# Reading a minibinder's interface with a BLUF domain-containing protein

The target was a BLUF domain-containing protein from Novosphingobium, with this sequence: MRLWKLSYTSVAVGSHDEALRQAHEICARSEDRNARIGVSSVLTLHRGRFAQVLEGPEDAVRAALRRIIGDPRHHSLTVLADAPLVSRRYGAWAMAYRDPRAFLSEQLDDILQQTADVVRAMKATWH

The starting design was a 63-residue minibinder: MSEDELLERVEAKVLREGRRLFDEAVASGDPDAYLESMRDLVRRAREVIENYDDRELALRFLR

Structure prediction before any mutation:
Amino acid sequence: MRLWKLSYTSVAVGSHDEALRQAHEICARSEDRNARIGVSSVLTLHRGRFAQVLEGPEDAVRAALRRIIGDPRHHSLTVLADAPLVSRRYGAWAMAYRDPRAFLSEQLDDILQQTADVVRAMKATWH
Amino acid sequence: MSEDELLERVEAKVLREGRRLFDEAVASGDPDAYLESMRDLVRRAREVIENYDDRELALRFLR
């Protein structure tokens, strides 16, 4: 079974305090299930939006996304990544809440990688 | 300033400066300067979020 990555963002229902409590409850309740099906995942809440990354066997990750889409605690889900994965980033966590600071730090790493890719493309085009 | 406000301002600063640096690179035709400036921006942003109690560091970055 191929290793797969799905990520999404969505709009949380309710106040920020209610959504934060729900995020921690989701992580606590999902941990055992994710461990059983081989899914690694992190969830964050920032500025009224959930974001989650899921890694695992393709069938398991897609089944998890179907459950997540039906969850009434959020709406307006947008898939950000849906692709094969060579190795896990979050393999130590079946389901963990990632505070926005940790999430932003990881975003900064992705920004640098994207910048390096853009520079490579610029050099190829301009010369 | 709360941690949530700090993170929001750091994120906004990185996105705004990143767009400006990209536009400059296109205008000048200098992709290496773009990469170096983005490395510096990210390094400074990471320093701020890793030392969120350091108010002087945060204010310096957000200025």

The site ran along the target's helical residues from P100 to W126, with target H46 on a strand and target R47 in a loop. The binder faced it with its first two helices. All structures and binding effects described here were computed, not measured.

Each step placed mutations in the parent, meaning the best design so far. Mutations always refer to the binder, and residues numbered 80 or above belong to the target.

## The polar borders and the helical face

Step 1. All told, the E11L/R46H variant was predicted to bind about as well as the parent. Leucine lay against target L104, as glutamate had. Binder R46 had hydrogen-bonded to S105 and formed a salt bridge with D109; histidine hydrogen-bonded to both and stayed against L108, so the salt bridge appeared replaceable. The parent was kept.

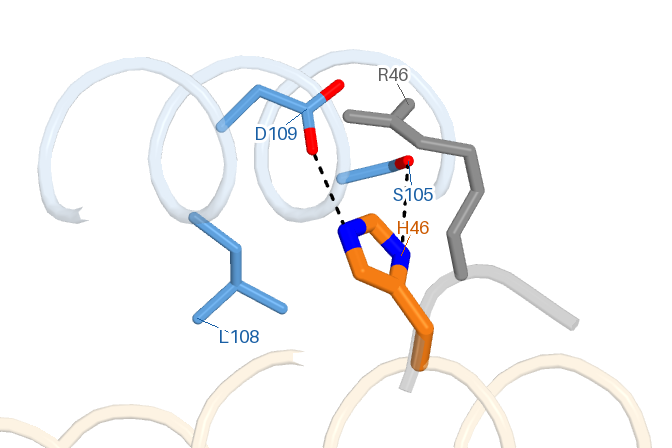
R46H beside target S105, L108 and D109, with the old side chain gray, the new one orange and target residues blue. Each close-up shows one of several predicted models, with close polar atoms joined by dashes; the discussion ignores those that don't recur across predictions.

Step 2. E8K/L35Q/Y52K, placed in the parent, shifted predicted binding unfavorably and was dropped. Binder E8 had rested against target R47 and Y52 against R101, but neither lysine held a steady contact, perhaps because each brought positive charge toward an arginine. Q35 touched V119 in place of leucine's partner, T115.

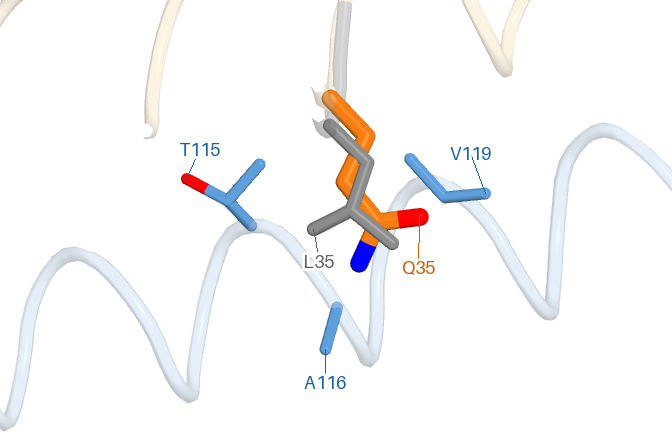
L35Q with target T115, A116 and V119.

Step 3. Upon E3D/E8K/Y34W, the complex was predicted to form far less readily, and no reliable pose emerged. In the parent, E3 paired with R101, E8 met target R47, and Y34 covered T115, V119 and M122. A shorter acid, a reversed charge or a bulkier ring could each have disturbed the fit.

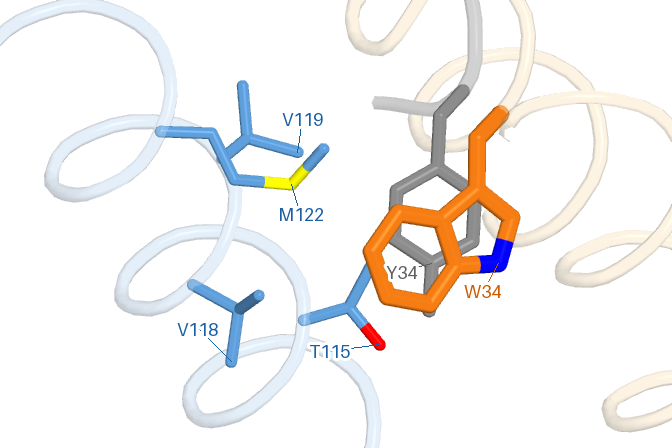
Y34W with target T115, V118, V119 and M122.

Step 4. L7F/G29E/L35A made the binder a worse partner in the predictions. F7 kept leucine's contacts with R101 and L104 but exchanged P100 for target H46. E29 reached W126, which glycine had only grazed, while A35 was too short to do more than brush T115 and V119. Lost packing there may have outweighed the new contacts.

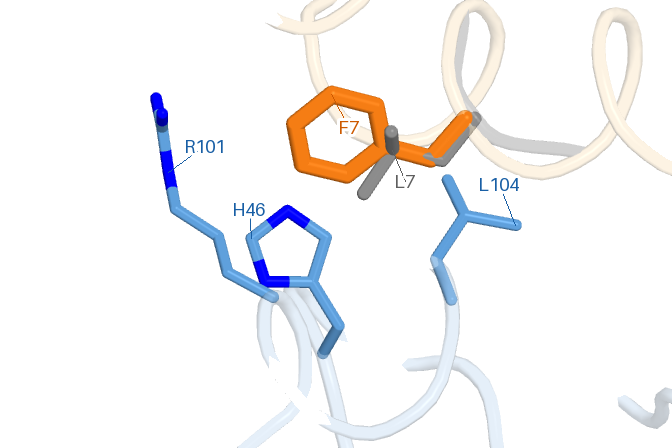
L7F with target H46, R101 and L104, the old binder laid onto the new pose.

Step 5. Overall, E11R/Y52W/R55Q was expected to bind much like the parent, which was retained. R11 still lay on L104, W52 took over tyrosine's packing on R101, and position 55 had no lasting target contact either way. Glutamate, leucine and arginine had now all met L104 from position 11, suggesting that the side chain's carbon atoms supplied that contact.

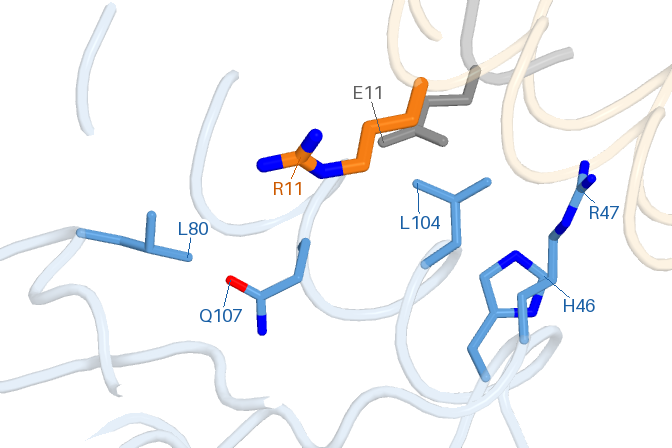
E11R with target H46, R47, L80, L104 and Q107.

## Around target L104, L108 and L112

Step 6. Introducing V26N/V42I/A45V shifted predicted binding sharply for the worse and left the pose uncertain. Binder V42 had sat on L108 and L112, and A45 on L108, so larger, branched replacements may have crowded a close fit. V26 had only skimmed M122 and W126, though asparagine there could have unsettled the binder's own helix.

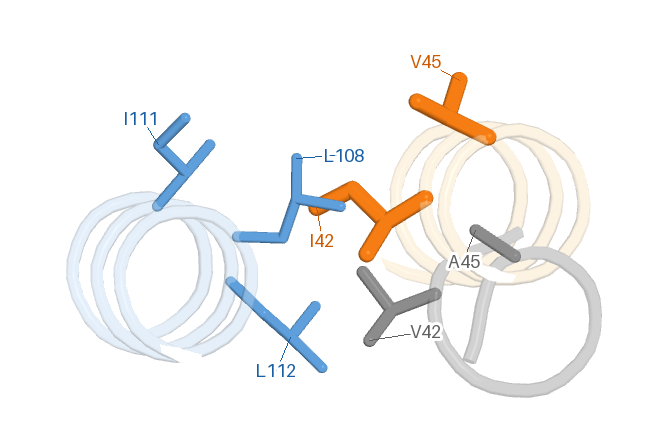
V42I and A45V with target L108, I111 and L112.

Step 7. With A25F/R39F/I49A, the modelled complex formed far less readily and could not be placed with confidence. Two marginal contacts, A25 near M122 and W126 and R39 near L112, became large rings. Meanwhile, alanine removed most of the side chain that I49 had laid against L104 and S105. Either crowding or a gap could have been responsible.

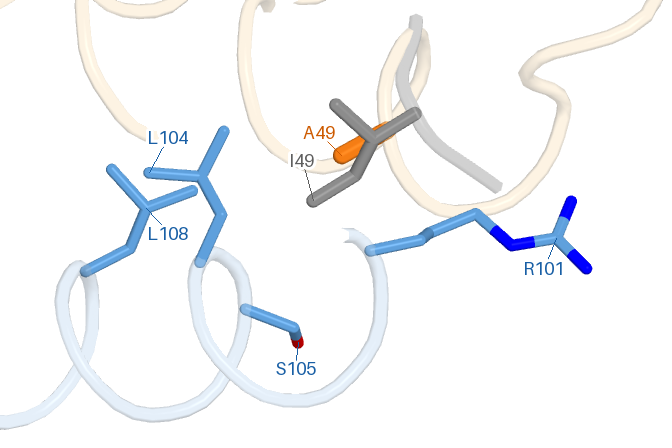
I49A with target R101, L104, S105 and L108, the variant laid onto the earlier design's pose.

Step 8. F22I/P31L/I49Y made the design bind much worse by computation, again without a dependable pose. All three positions had been in contact: F22 with V118 and M122, P31 with the patch from V119 to W126, and I49 with L104 and S105. The replacements were largely hydrophobic, which suggested that shape mattered as well.

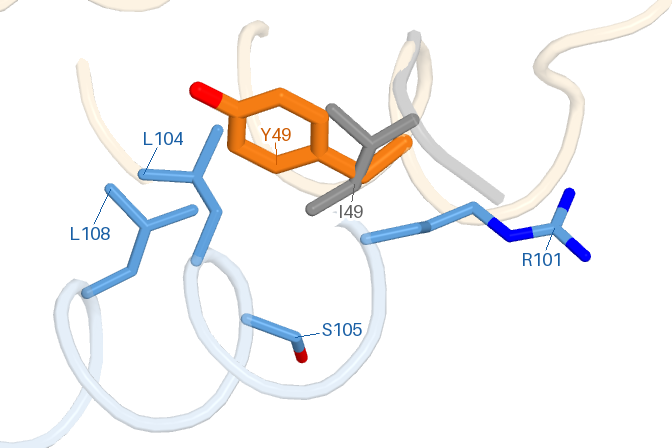
I49Y with target R101, L104, S105 and L108, the variant laid onto the earlier design's pose.

Step 9. Taken together, L7F/L35Q/R39W weakened predicted binding. W39 packed on L112, which arginine had hardly reached, but F7 lost P100 and Q35 again moved from T115 to V119. Binder V42 also lost L108, and I49 lost S105, hinting that the second helix sat differently. The starting design remained the parent.

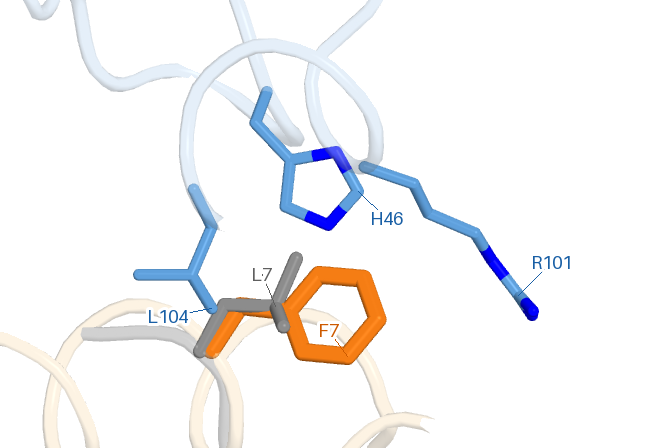
L7F with target H46, R101 and L104, the old binder laid onto the new pose.

## The ends of the site and target D109

Step 10. E8D/P31A/Y52H, placed in the parent, shifted predicted binding strongly in its favor, and this variant became the new parent. Where E8 had merely rested on target R47, the shorter D8 formed a salt bridge with it and hydrogen-bonded to target H46. H52 hydrogen-bonded to R101, on which tyrosine had only packed. A31 kept V119, M122 and K123 but lost W126. The new polar bonds offered a plausible explanation, although no mutation was tested alone.

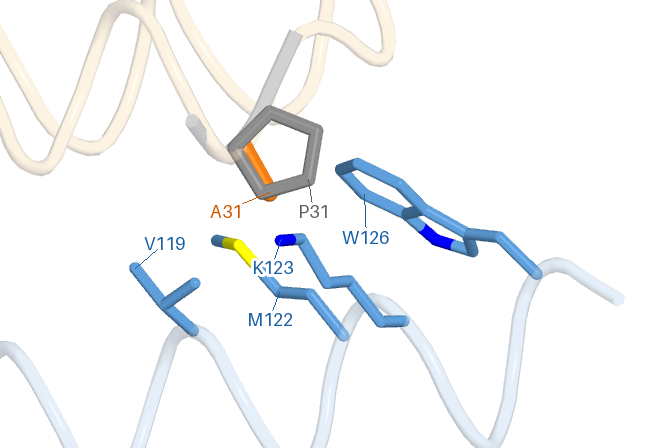
P31A with target V119, M122, K123 and W126.

Step 11. Upon L7V/R46Y, the complex was expected to form far less readily. V7 touched the same residues as leucine: target H46, P100, R101 and L104. Y46 hydrogen-bonded to D109 in place of arginine's salt bridge, kept a bond to the S105 backbone and packed on L108. Binder D4 lost target R47, and E3 came near the like-charged D99. These modest changes did not clearly explain so large a loss.

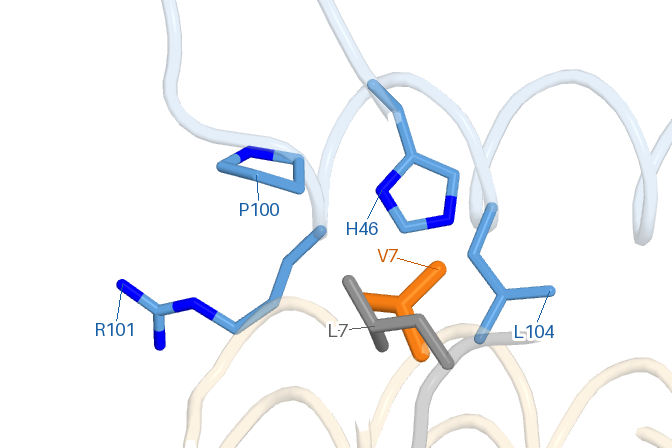
L7V with target H46, P100, R101 and L104.

Step 12. E11K/R46H made the binder a better partner in the predictions and was carried forward. K11 stayed on L104. Binder H46 gave up arginine's salt bridge and its bonds to S105, instead packing on S105 and L108 and hydrogen-bonding to D109. Along the same helix, A31 gained W126, L35 gained A116 and R39 gained L112, suggesting closer seating. R46H had also appeared in the neutral step 1, so the benefit may have depended on K11 or on the changed parent.

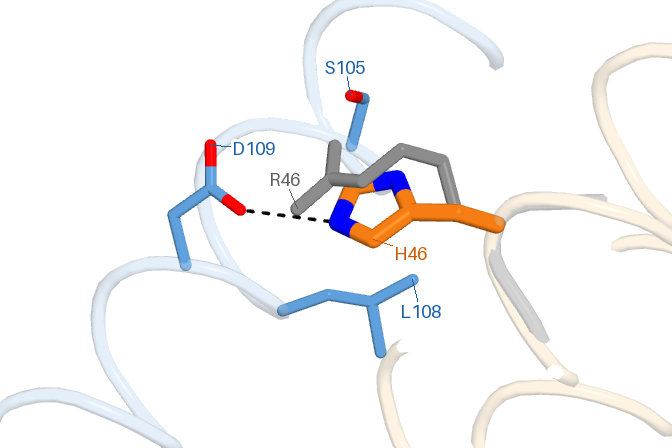
R46H with target S105, L108 and D109.

## From target T115 to W126, and back to R101

Step 13. All told, the E3Y/M38R variant was predicted to bind far more weakly, with no trustworthy pose. Tyrosine could not reproduce the salt bridge between binder E3 and R101. Arginine put a charge where M38 had packed on T115, amid mostly nonpolar target residues that probably offered it little compensation.

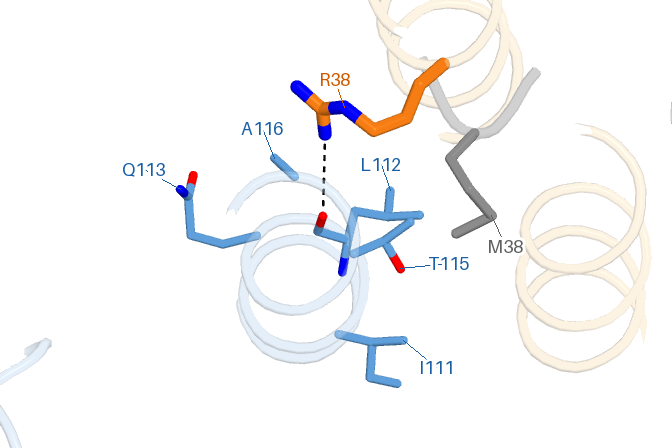
M38R with target I111, L112, Q113, T115 and A116.

Step 14. Adding A31P/A45S left predicted binding about where it was, and the parent stayed. The restored proline touched V119 as well as alanine's partners M122, K123 and W126, while S45 drew back to a faint contact with L108. Unless the two effects cancelled, alanine at 31 was probably not the main source of the gain in step 10.

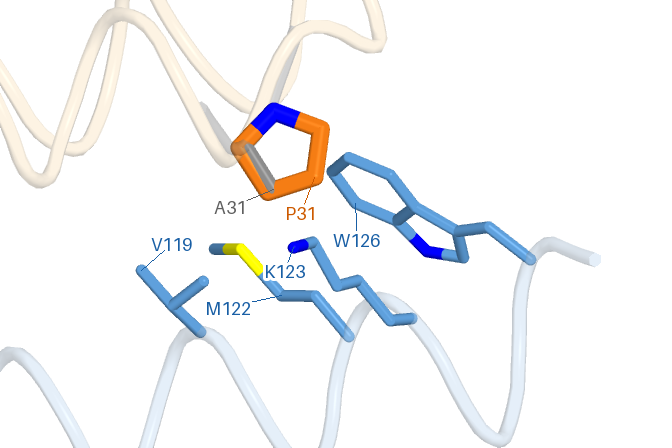
A31P with target V119, M122, K123 and W126.

Step 15. With L35V/M38Y, the modelled complex formed much less readily and had no settled pose. Binder L35 had covered T115 and A116, with M38 also on T115. Valine has less reach and suits helices less well than leucine, while tyrosine is broader and stiffer than methionine; either could have spoiled this patch.

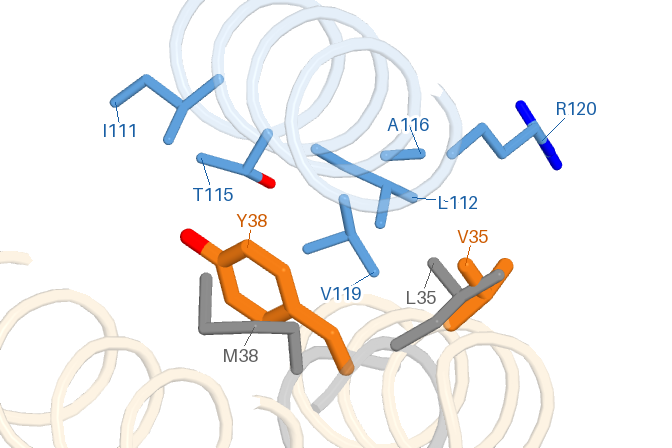
L35V and M38Y with target I111, L112, T115, A116, V119 and R120.

Step 16. A31P/M38L made the design a far worse binder by computation. L38 kept T115 and added L112, but P31 now touched only V119 and K123. Binder F22 lost V118, Y34 lost M122 and A45 lost L108. Since A31P had been tolerated in step 14, suspicion fell on M38L, whose branched side chain may have fitted less well than flexible methionine.

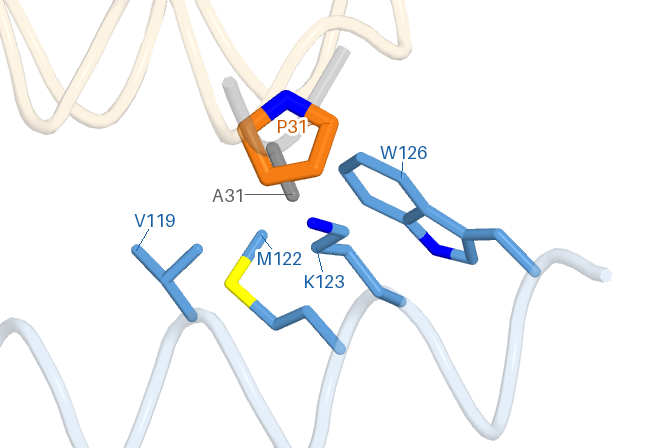
A31P with target V119, M122, K123 and W126.

Step 17. Overall, K11R/D32S/I49N was expected to bind more weakly. R11 remained on L104, while S32 reduced the salt bridge with K123 to a hydrogen bond. N49 bonded to the R101 backbone and still touched R101 and L104, but lost isoleucine's contact with S105. Binder D8 also stopped packing on target H46. The new hydrogen bonds apparently did not repay the lost charge pairing and nonpolar surface.

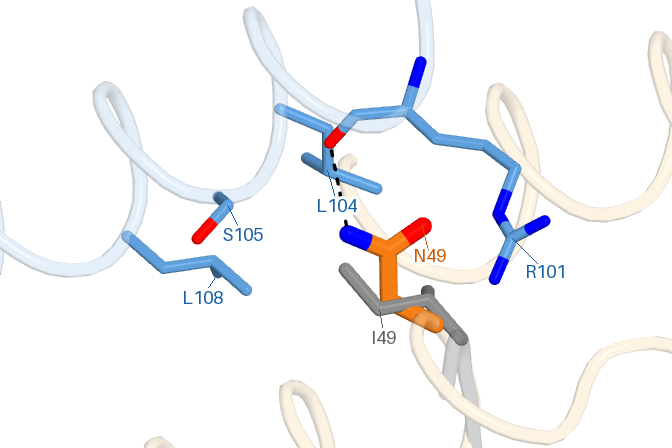
I49N with target R101, L104, S105 and L108.

Step 18. F22M/L35I/R39L, placed in the parent, shifted predicted binding very unfavorably. M22 kept V118 but lost M122, I35 kept T115 but lost A116, and L39 met L112 as arginine had. These seemingly conservative hydrophobic swaps at 22 and 35 thinned the packing, which may have accounted for the decline.

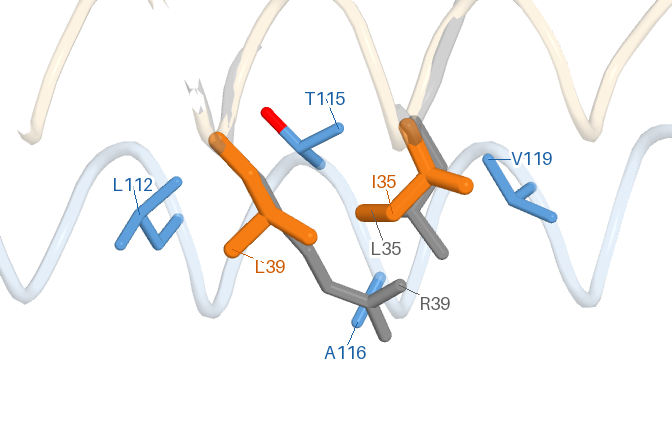
L35I and R39L with target L112, T115, A116 and V119.

## The whole interface

The best design came from step 12 and carried E8D/E11K/P31A/R46H/Y52H. It had a confidently modelled interface and was predicted to bind far better than the starting design.

Its sequence was: MSEDELLDRVKAKVLREGRRLFDEAVASGDADAYLESMRDLVRRAHEVIENHDDRELALRFLR

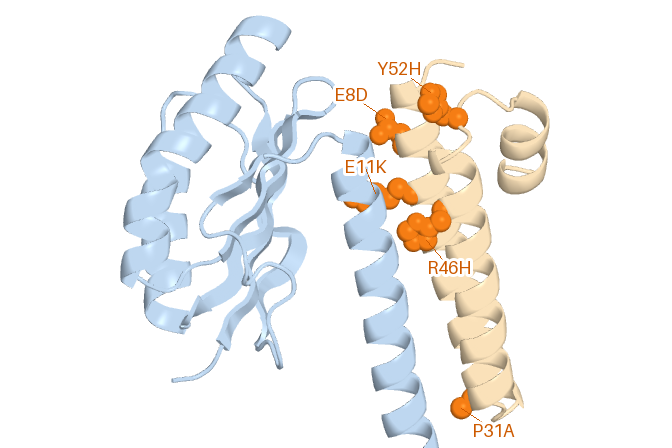
The whole final complex, with the target pale blue, the binder pale orange and side chains that differ from the start as orange spheres.

Because mutations came in groups, the preferences at single positions remained inferences. The predictions favored a closely fitted nonpolar face: binder L7, V10 and I49 around target L104; V14, V42 and a small residue at 45 against L108; L35 and M38 on T115; and F22 and Y34 on the patch around M122. Every variant that replaced L7, F22, L35, M38 or I49 fared worse, even with similar hydrophobic side chains.

Around that face, the predictions favored acids opposite the target's basic residues: binder E3 for R101, D8 for target R47 and H46, and D32 for K123. Histidines at binder positions 46 and 52 supplied hydrogen bonds to D109 and R101. Position 11 accepted several side chains able to lie on L104, and position 31 accepted alanine or, in some settings, proline.

The changes to avoid, on these predictions, were positive charge facing target R47, loss of the acids at 3 and 32, extra bulk against L108 and L112, and any reshaping of the side chains that covered T115.